# Reading an antibody interface on a DUF1830 protein

The starting design is an antibody Fv, modelled against a DUF1830 domain-containing protein from unclassified Leptolyngbyaceae.

Target sequence: MVIERITCYYANTSSQIQVIRIANVTDWYFERILFPGQRLMFEAPAEAQLEIYANAALINEILCGQLEVRSPETVASPLA

Starting design: VH: EVQLVESGGGLVQPGGSLRLSCAASGFDLDGYRMHWVRQAPGKGLEWVASINSNTGRTYYADSVKGRFTISADTSKNTAYLQMNSLRAEDTAVYYCARDIRRGGLEYWGQGTLVTVSS VL: DIQMTQSPSSLSASVGDRVTITCRASQSISNALAWYQQKPGKAPKLLIYSADTLQSGVPSRFSGSRSGTDFTLTISSLQPEDFATYYCQQTYSIRPTFGQGTKVEIK

This is the structural model for those sequences.
Amino acid sequence: MVIERITCYYANTSSQIQVIRIANVTDWYFERILFPGQRLMFEAPAEAQLEIYANAALINEILCGQLEVRSPETVASPLA
Amino acid sequence: EVQLVESGGGLVQPGGSLRLSCAASGFDLDGYRMHWVRQAPGKGLEWVASINSNTGRTYYADSVKGRFTISADTSKNTAYLQMNSLRAEDTAVYYCARDIRRGGLEYWGQGTLVTVSS
Amino acid sequence: DIQMTQSPSSLSASVGDRVTITCRASQSISNALAWYQQKPGKAPKLLIYSADTLQSGVPSRFSGSRSGTDFTLTISSLQPEDFATYYCQQTYSIRPTFGQGTKVEIK
Repeated sequence: MVIERITCYYANTSSQIQVIRIANVTDWYFERILFPGQRLMFEAPAEAQLEIYANAALINEILCGQLEVRSPETVASPLA
Repeated sequence: EVQLVESGGGLVQPGGSLRLSCAASGFDLDGYRMHWVRQAPGKGLEWVASINSNTGRTYYADSVKGRFTISADTSKNTAYLQMNSLRAEDTAVYYCARDIRRGGLEYWGQGTLVTVSS
Repeated sequence: DIQMTQSPSSLSASVGDRVTITCRASQSISNALAWYQQKPGKAPKLLIYSADTLQSGVPSRFSGSRSGTDFTLTISSLQPEDFATYYCQQTYSIRPTFGQGTKVEIK
């Protein structure tokens, strides 16, 4: 079975430098530094969780499924 | 079918302790975030605690931090809420719930009543 | 914590009315907002997740929308079984807080 991948969007809307990473999916390696105001589109497995660190402390765990980029035609064009 | 069954509620005196259980069937806990949500009589819903079964991380509402402990035993497919130093304001129906990967609590147990009264 | 301000706290409506309930988040939560229905003596039931996506088995008269940090639940034509208390919840943060609820009563 092929693992579902989704396109995600995240923006650092805080005044702090953030490190974001995915650590809950075996063999999936993702880590980025986001300065205040930076935004990023990235691919992730559907089950991935995005950890958000500021000042070396974990401040959030966001389900990547909640970050999926929406397309006006996504509902009308199901997976083929 | 996914089911969650809470147990362990009852009457307890202030300062006492109680352990709630949430037995899961139809899925394995170790892939999900699990939550405890409570509702005082006649009041709204209040999030109490969460555990990320993937990472083992736990999170608590300020009103219970330091007194309550959420845990999971994946071999028994059961989540727990250990409640210590209970207060009258902890009186509520306690629900366990599982979120979905896009967020939201799709599955809830029936609730278990905890009454803290002298 | 992210505060969810839900309004109104209660409303009275007749069968067939269009009903709207709003929640405002104290900061951006993207689309990470769920709506629940709760009837007396029952566990809450998920109606809508991701702000506007209907949960399976939920009637199409329910809909959700977002404008910035303002979220709306709409019941297009109220039915007798829709008299209940409704809650919003932000699911964005590791501390997923609820609004205070809206009781919908028969007029």

The heavy chain sits against the target's strands around Glu51 and Glu61. The light chain runs from the target's Asn60, past helical Gln66, to Arg70 in a loop.

All structures and effects on binding here come from computation rather than experiment. Numbering is sequential along each chain, and each variant is compared with the parent sequence, the best design up to that point.

## The loops along the strand and helix

Light-chain Ser30 grazes the target's Gln66, which light-chain Thr91 hydrogen-bonds through both backbone and side chain. Is S30L/T91V predicted to hold onto the target as well as before? No, far less well, and the model finds no reliable placement. Valine lacks threonine's hydroxyl, a plausible cost, though the bulkier leucine may share the blame.

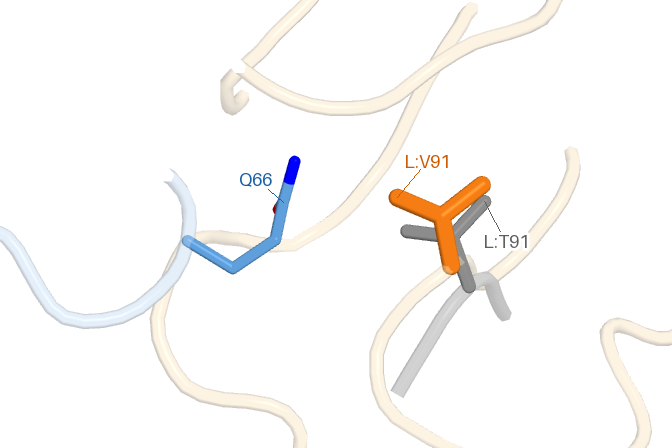
Light-chain T91V is shown beside the target's Gln66, with the old side chain gray, the new one orange and target residues blue. Throughout, dashed lines are the polar contacts of just the one model drawn; the text counts only contacts that most of the models share.

Heavy-chain Tyr59 hydrogen-bonds to the target's Glu61, and heavy-chain Arg101 rests on its Glu47. Would Y59L/R101M be a stronger or a weaker candidate? Much weaker, the prediction suggests, with no dependable binding arrangement. Losing an aromatic ring, or a positive charge beside a glutamate, could be responsible.

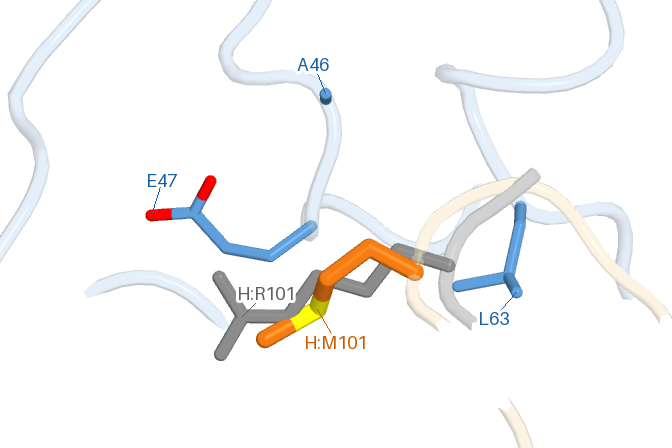
Heavy-chain R101M is shown with the target's Ala46, Glu47 and Leu63.

Heavy-chain Arg33 bonds to the backbone of the target's Glu61 and leans on Leu63, while light-chain Ile94 lies against its Asn60 and Glu61. Relative to the parent sequence, is heavy-chain R33Y with light-chain I94V a tighter or a looser binder? Looser, as modelled. The valine keeps isoleucine's contacts, and the tyrosine meets the target's Gln49 and Glu61 but leaves Leu63. Light-chain Thr91 loses its backbone bond to Gln66, suggesting a small shift in fit.

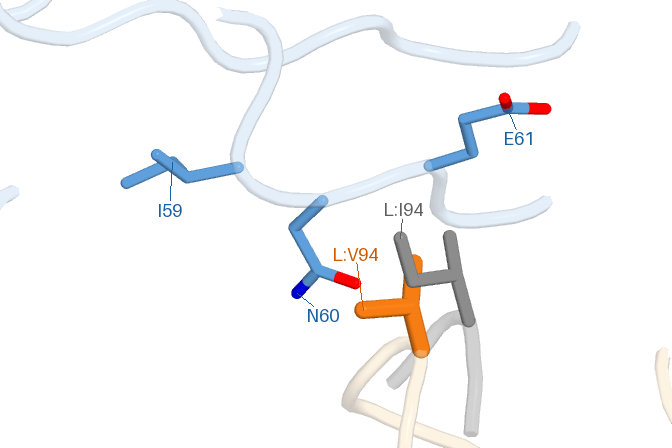
Light-chain I94V is shown with the target's Ile59, Asn60 and Glu61.

Light-chain Asp52 forms a salt bridge with the target's Arg70, and light-chain Ser93 brushes its Asn60. Is D52S/S93E expected to impair binding? Yes, severely, leaving the complex uncertain. Serine cannot supply the charge pairing, and a new glutamate may be unwelcome near an acidic surface.

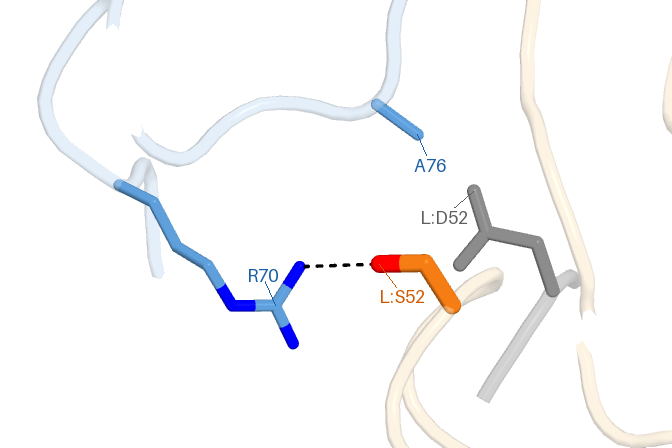
Light-chain D52S is shown with the target's Arg70 and Ala76.

## Small residues around the target's Gln66

Heavy-chain Gly103 skims the target's Leu63 and Gln66, and light-chain Ala32 nestles against that same glutamine. Does heavy-chain G103N with light-chain A32Q keep the modelled grip? No, it holds far less well, with no convincing placement. Both mutations add bulk, so crowding is a reasonable guess.

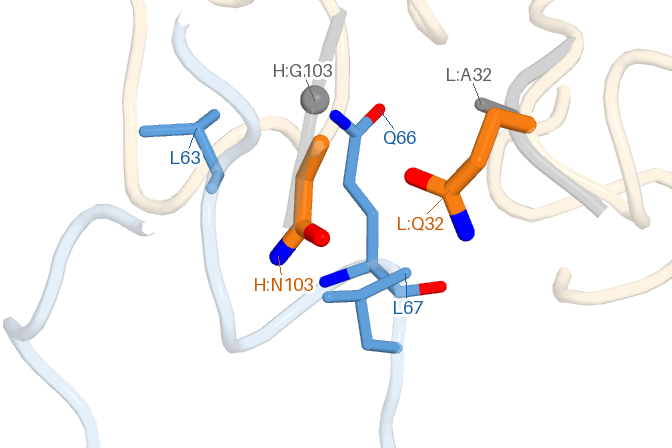
Light-chain A32Q and heavy-chain G103N are laid onto the parent's pose, with the target's Leu63, Gln66 and Leu67.

Light-chain Ser50 makes a backbone hydrogen bond to the target's Arg70. Would light-chain S50R, with G103D at that same heavy-chain glycine, be a stronger or a weaker candidate? Far weaker by prediction, and its position is unresolved. Having again replaced the glycine, this variant hints that the site needs its smallness or flexibility, though the arginine's effect cannot be separated.

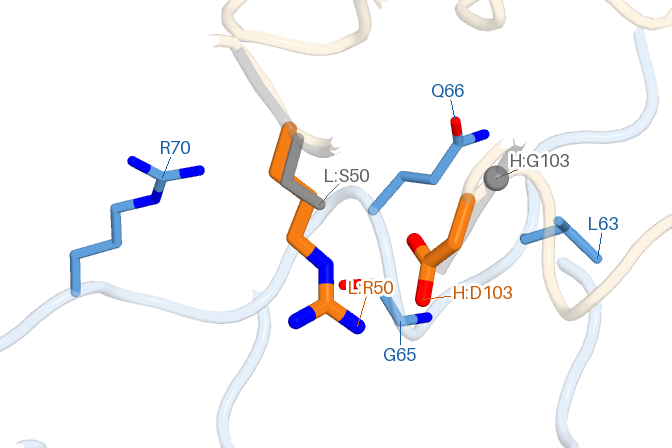
Light-chain S50R and heavy-chain G103D are laid onto the parent's pose, with the target's Leu63, Gly65, Gln66 and Arg70.

## Charges and aromatic rings across the site

Heavy-chain Arg57 forms salt bridges with the target's Glu51 and Glu61, hydrogen-bonds to Tyr53 and lies on Leu58. Is heavy-chain R57T, with light-chain D52S at the partner of the target's Arg70, tighter or looser? Much looser in the model, which settles on no trustworthy complex. The variant probably suffers from removing charge pairs on both sides of the site.

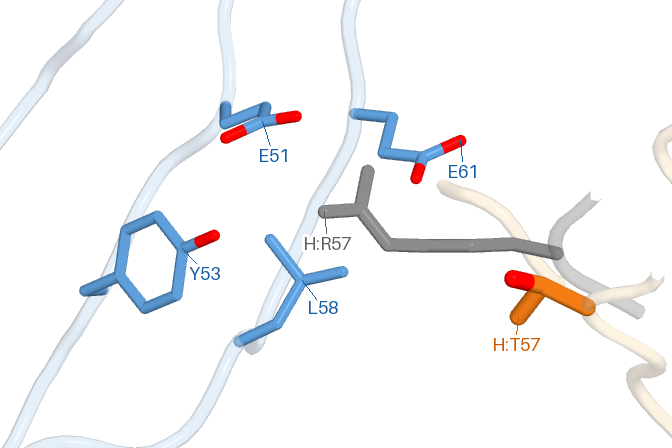
Heavy-chain R57T is shown with the target's Glu51, Tyr53, Leu58 and Glu61.

Light-chain Tyr92 rests on the target's Ile62 and makes a backbone bond to its Asn60. Does Y92R, with D52M at the salt-bridging light-chain aspartate, impair predicted binding? Yes, greatly, and no clear arrangement emerges. Methionine cannot balance the target's Arg70, and arginine may be a poor cover for hydrophobic Ile62.

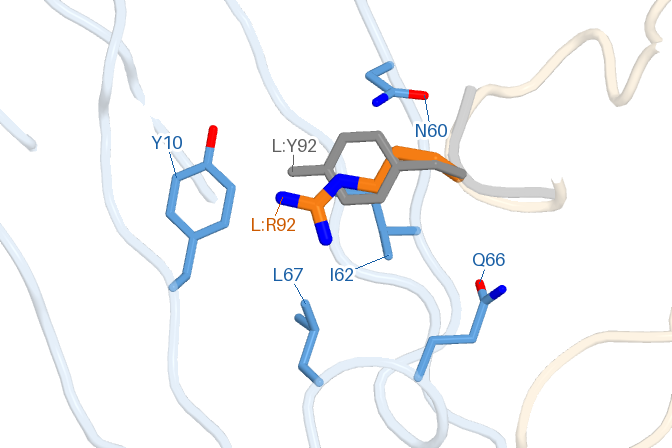
Light-chain Y92R is shown with the target's Tyr10, Asn60, Ile62, Gln66 and Leu67.

Heavy-chain Asp99 only glances off the target's Leu63. Is heavy-chain D99R, with the same light-chain Y92R, expected to hold on as well as the parent sequence? No, far less well, again without a credible placement. Suspicion of Y92R grows, but reversing a charge could also disturb heavy-chain CDR-H3.

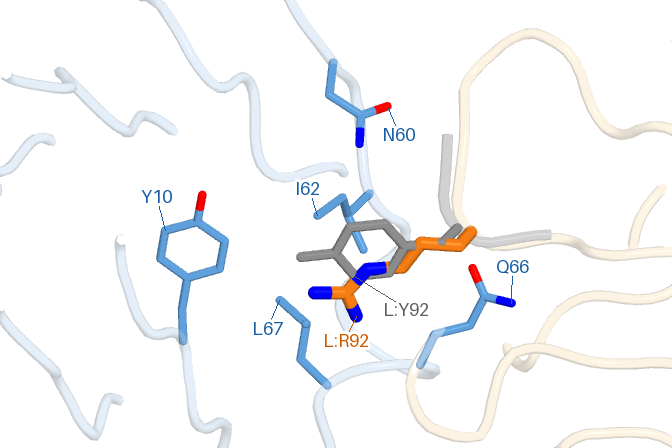
Light-chain Y92R is shown in this pairing with the target's Tyr10, Asn60, Ile62, Gln66 and Leu67.

Heavy-chain Leu29 has no lasting target contact, and heavy-chain Arg101 lies on the target's Glu47. Would L29S/R101K be a stronger or a weaker candidate? Stronger, the prediction says, and it becomes the parent sequence. The lysine rests on the target's Ala46 and forms a salt bridge with its Glu4, as heavy-chain Arg102 now does too. Better charge pairing may explain the gain, although the serine, still out of contact, could act indirectly.

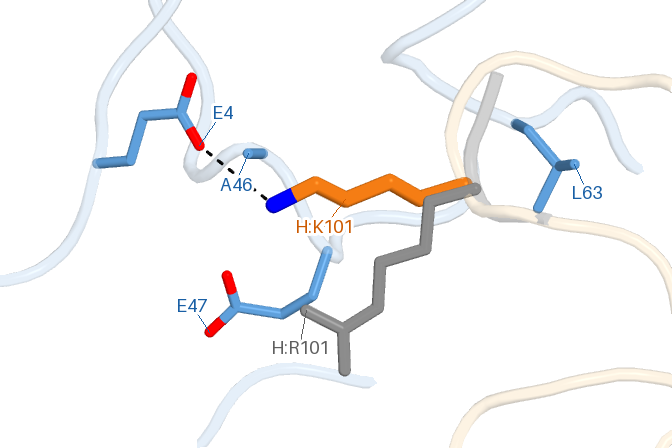
Heavy-chain R101K is shown with the target's Glu4, Ala46, Glu47 and Leu63.

## The strands around the target's Glu61

Heavy-chain Asn52 hydrogen-bonds to the target's Gln49 and Glu61, and light-chain Tyr92 covers its Ile62. Is heavy-chain N52L with light-chain Y92F tighter or looser? Looser, by computation. The leucine touches the same partners without bonding, and the phenylalanine stays on Ile62 but loses the backbone bond to Asn60. Heavy-chain Arg57 also lets go of the target's Tyr53, so a thinner polar network seems the likely cause.

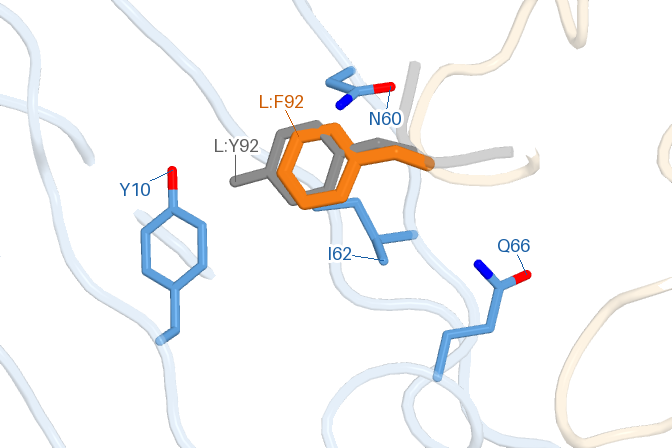
Light-chain Y92F is shown with the target's Tyr10, Asn60, Ile62 and Gln66.

Heavy-chain Arg57 bridges the target's Glu51 and Glu61, while heavy-chain Ile100 grazes its Leu63. Is R57T/I100H predicted to impair binding? Yes, it does. The histidine stays as peripheral as the isoleucine, while the threonine hardly reaches Glu61. The missing salt bridges are the most plausible cost.

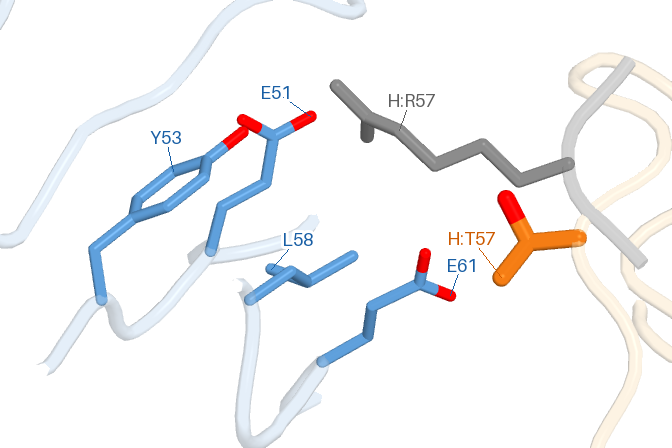
Heavy-chain R57T is shown in this pairing with the target's Glu51, Tyr53, Leu58 and Glu61.

With those same arginine and tyrosine contacts at stake, does heavy-chain R57Y with light-chain Y92L hold on as well in the model? No, less well. The new tyrosine keeps only the contact with the target's Leu58, and the leucine merely brushes Ile62 and its neighbours. Bulk apparently cannot replace the charge, though the lost light-chain ring may matter too.

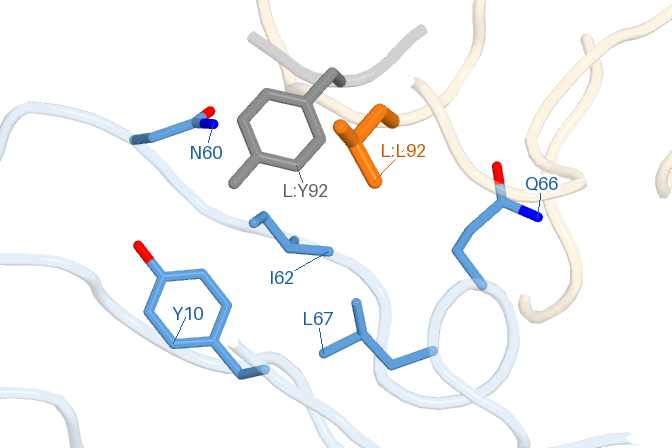
Light-chain Y92L is shown with the target's Tyr10, Asn60, Ile62, Gln66 and Leu67.

Heavy-chain Tyr59 bonds to and rests on the target's Glu61, and light-chain Ala32 abuts its Gln66. Would heavy-chain Y59H with light-chain A32L be a stronger or a weaker candidate? Much weaker, as computed, with no reliable complex. Enlarging the alanine may again crowd Gln66, or histidine may fill the tyrosine's place poorly.

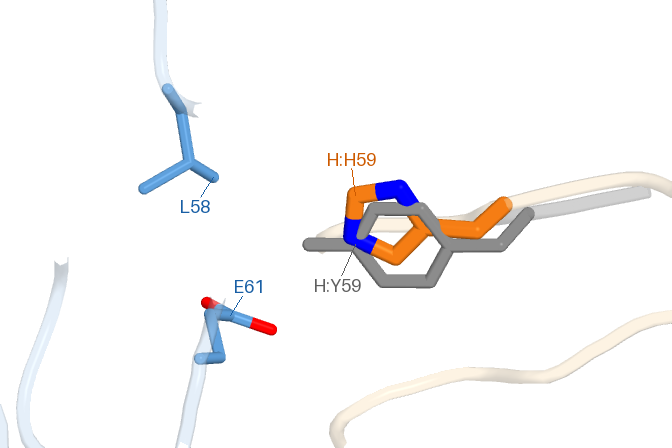
Heavy-chain Y59H is shown with the target's Leu58 and Glu61.

## From the target's Glu61 to its Arg70

Heavy-chain Tyr59 sits on the target's Glu61, and light-chain Ser50 bonds through its backbone to Arg70. Is heavy-chain Y59F with light-chain S50R tighter or looser? Tighter, by prediction, and both mutations enter the parent sequence. The phenylalanine lies on the target's Leu58 and Glu61. The arginine keeps the backbone bond and stretches over Gly65 and Gln66, while light-chain Ser30 and Asn31 gain bonds to Gln66's backbone.

This closer fit seems to outweigh the like charge of the target's nearby Arg70 and heavy-chain Lys101's lost bridge to Glu4. Neither mutation can claim the gain alone, but G103D now looks the likelier culprit in the earlier S50R pairing.

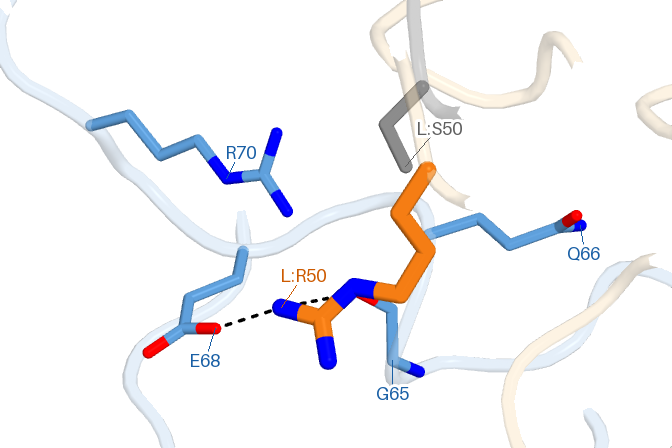
Light-chain S50R is shown with the target's Gly65, Gln66, Glu68 and Arg70.

Heavy-chain Arg102 now just skims the target's Leu63, and light-chain Thr91 hydrogen-bonds to its Gln66. Does heavy-chain R102F with light-chain T91H impair modelled binding? Yes, severely. The histidine keeps the bonds to Gln66, and the phenylalanine settles on the target's Ala46 and Gly65. Light-chain Asn31 loses its bond to Gln66 and heavy-chain Phe59 leaves Glu61, but the contacts hardly explain so large a drop.

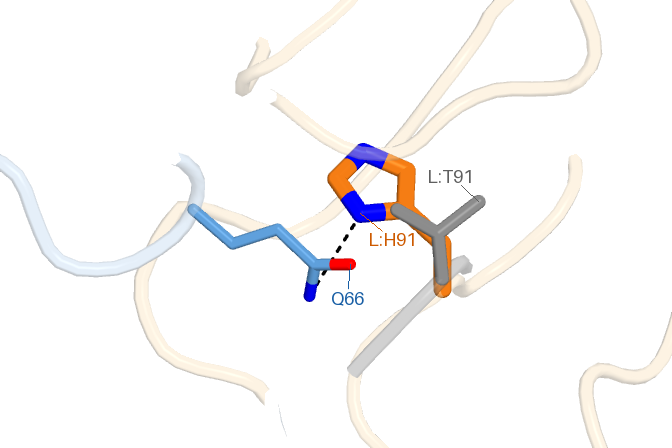
Light-chain T91H is shown with the target's Gln66.

Heavy-chain Arg57 pairs with the target's Glu51 and Glu61, and light-chain Arg50 covers its Gly65 and Gln66. Is heavy-chain R57T with light-chain R50S expected to hold on as well as before? No, far less well. The threonine only grazes the target's Leu58 and Glu61, and the serine keeps just the backbone bond to Arg70. Giving up salt bridges and packing together probably loosens both sides.

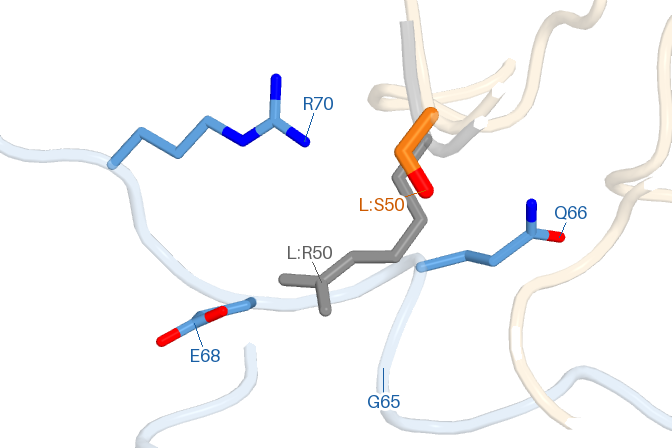
Light-chain R50S is shown with the target's Gly65, Gln66, Glu68 and Arg70.

## What the target wants from a binder

The best design carries heavy-chain L29S, Y59F and R101K with light-chain S50R. It is predicted to bind far better than the start, with a confidently modelled interface.

Its sequence is: VH: EVQLVESGGGLVQPGGSLRLSCAASGFDSDGYRMHWVRQAPGKGLEWVASINSNTGRTFYADSVKGRFTISADTSKNTAYLQMNSLRAEDTAVYYCARDIKRGGLEYWGQGTLVTVSS VL: DIQMTQSPSSLSASVGDRVTITCRASQSISNALAWYQQKPGKAPKLLIYRADTLQSGVPSRFSGSRSGTDFTLTISSLQPEDFATYYCQQTYSIRPTFGQGTKVEIK

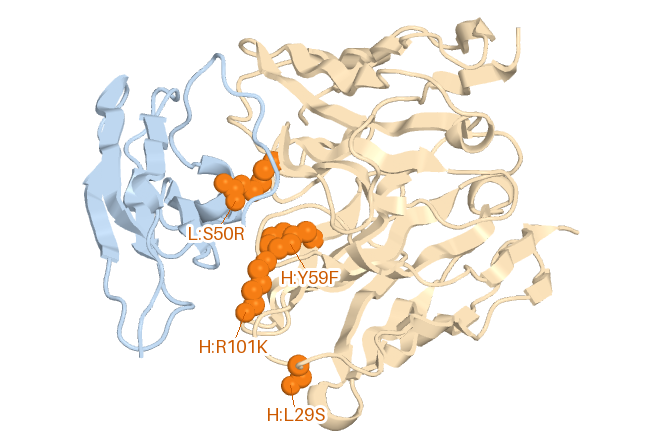
The whole final complex is shown with the target pale blue, the binder pale orange and side chains that differ from the start as orange spheres.

Because mutations came in pairs, each preference is an inference. Along the target's strands, the predictions favor heavy-chain Arg57 against Glu51 and Glu61, heavy-chain Asn52 bonding to Gln49 and Glu61, and heavy-chain Phe59 over Leu58. Light-chain Tyr92 and Ile94 hold the target's Asn60 through their backbones, with the tyrosine ring on Ile62, and positive heavy-chain Lys101 suits its acidic Glu47.

Around the target's Gln66, they favor hydrogen bonding from light-chain Ser30, Asn31 and Thr91, with the long side chain of light-chain Arg50 lying across Gly65 and Gln66. The target's Arg70 calls for an acidic partner, light-chain Asp52.

The predictions argue against enlarging light-chain Ala32 or heavy-chain Gly103, replacing light-chain Thr91 or Tyr92, and removing the charge of heavy-chain Arg57 or light-chain Asp52.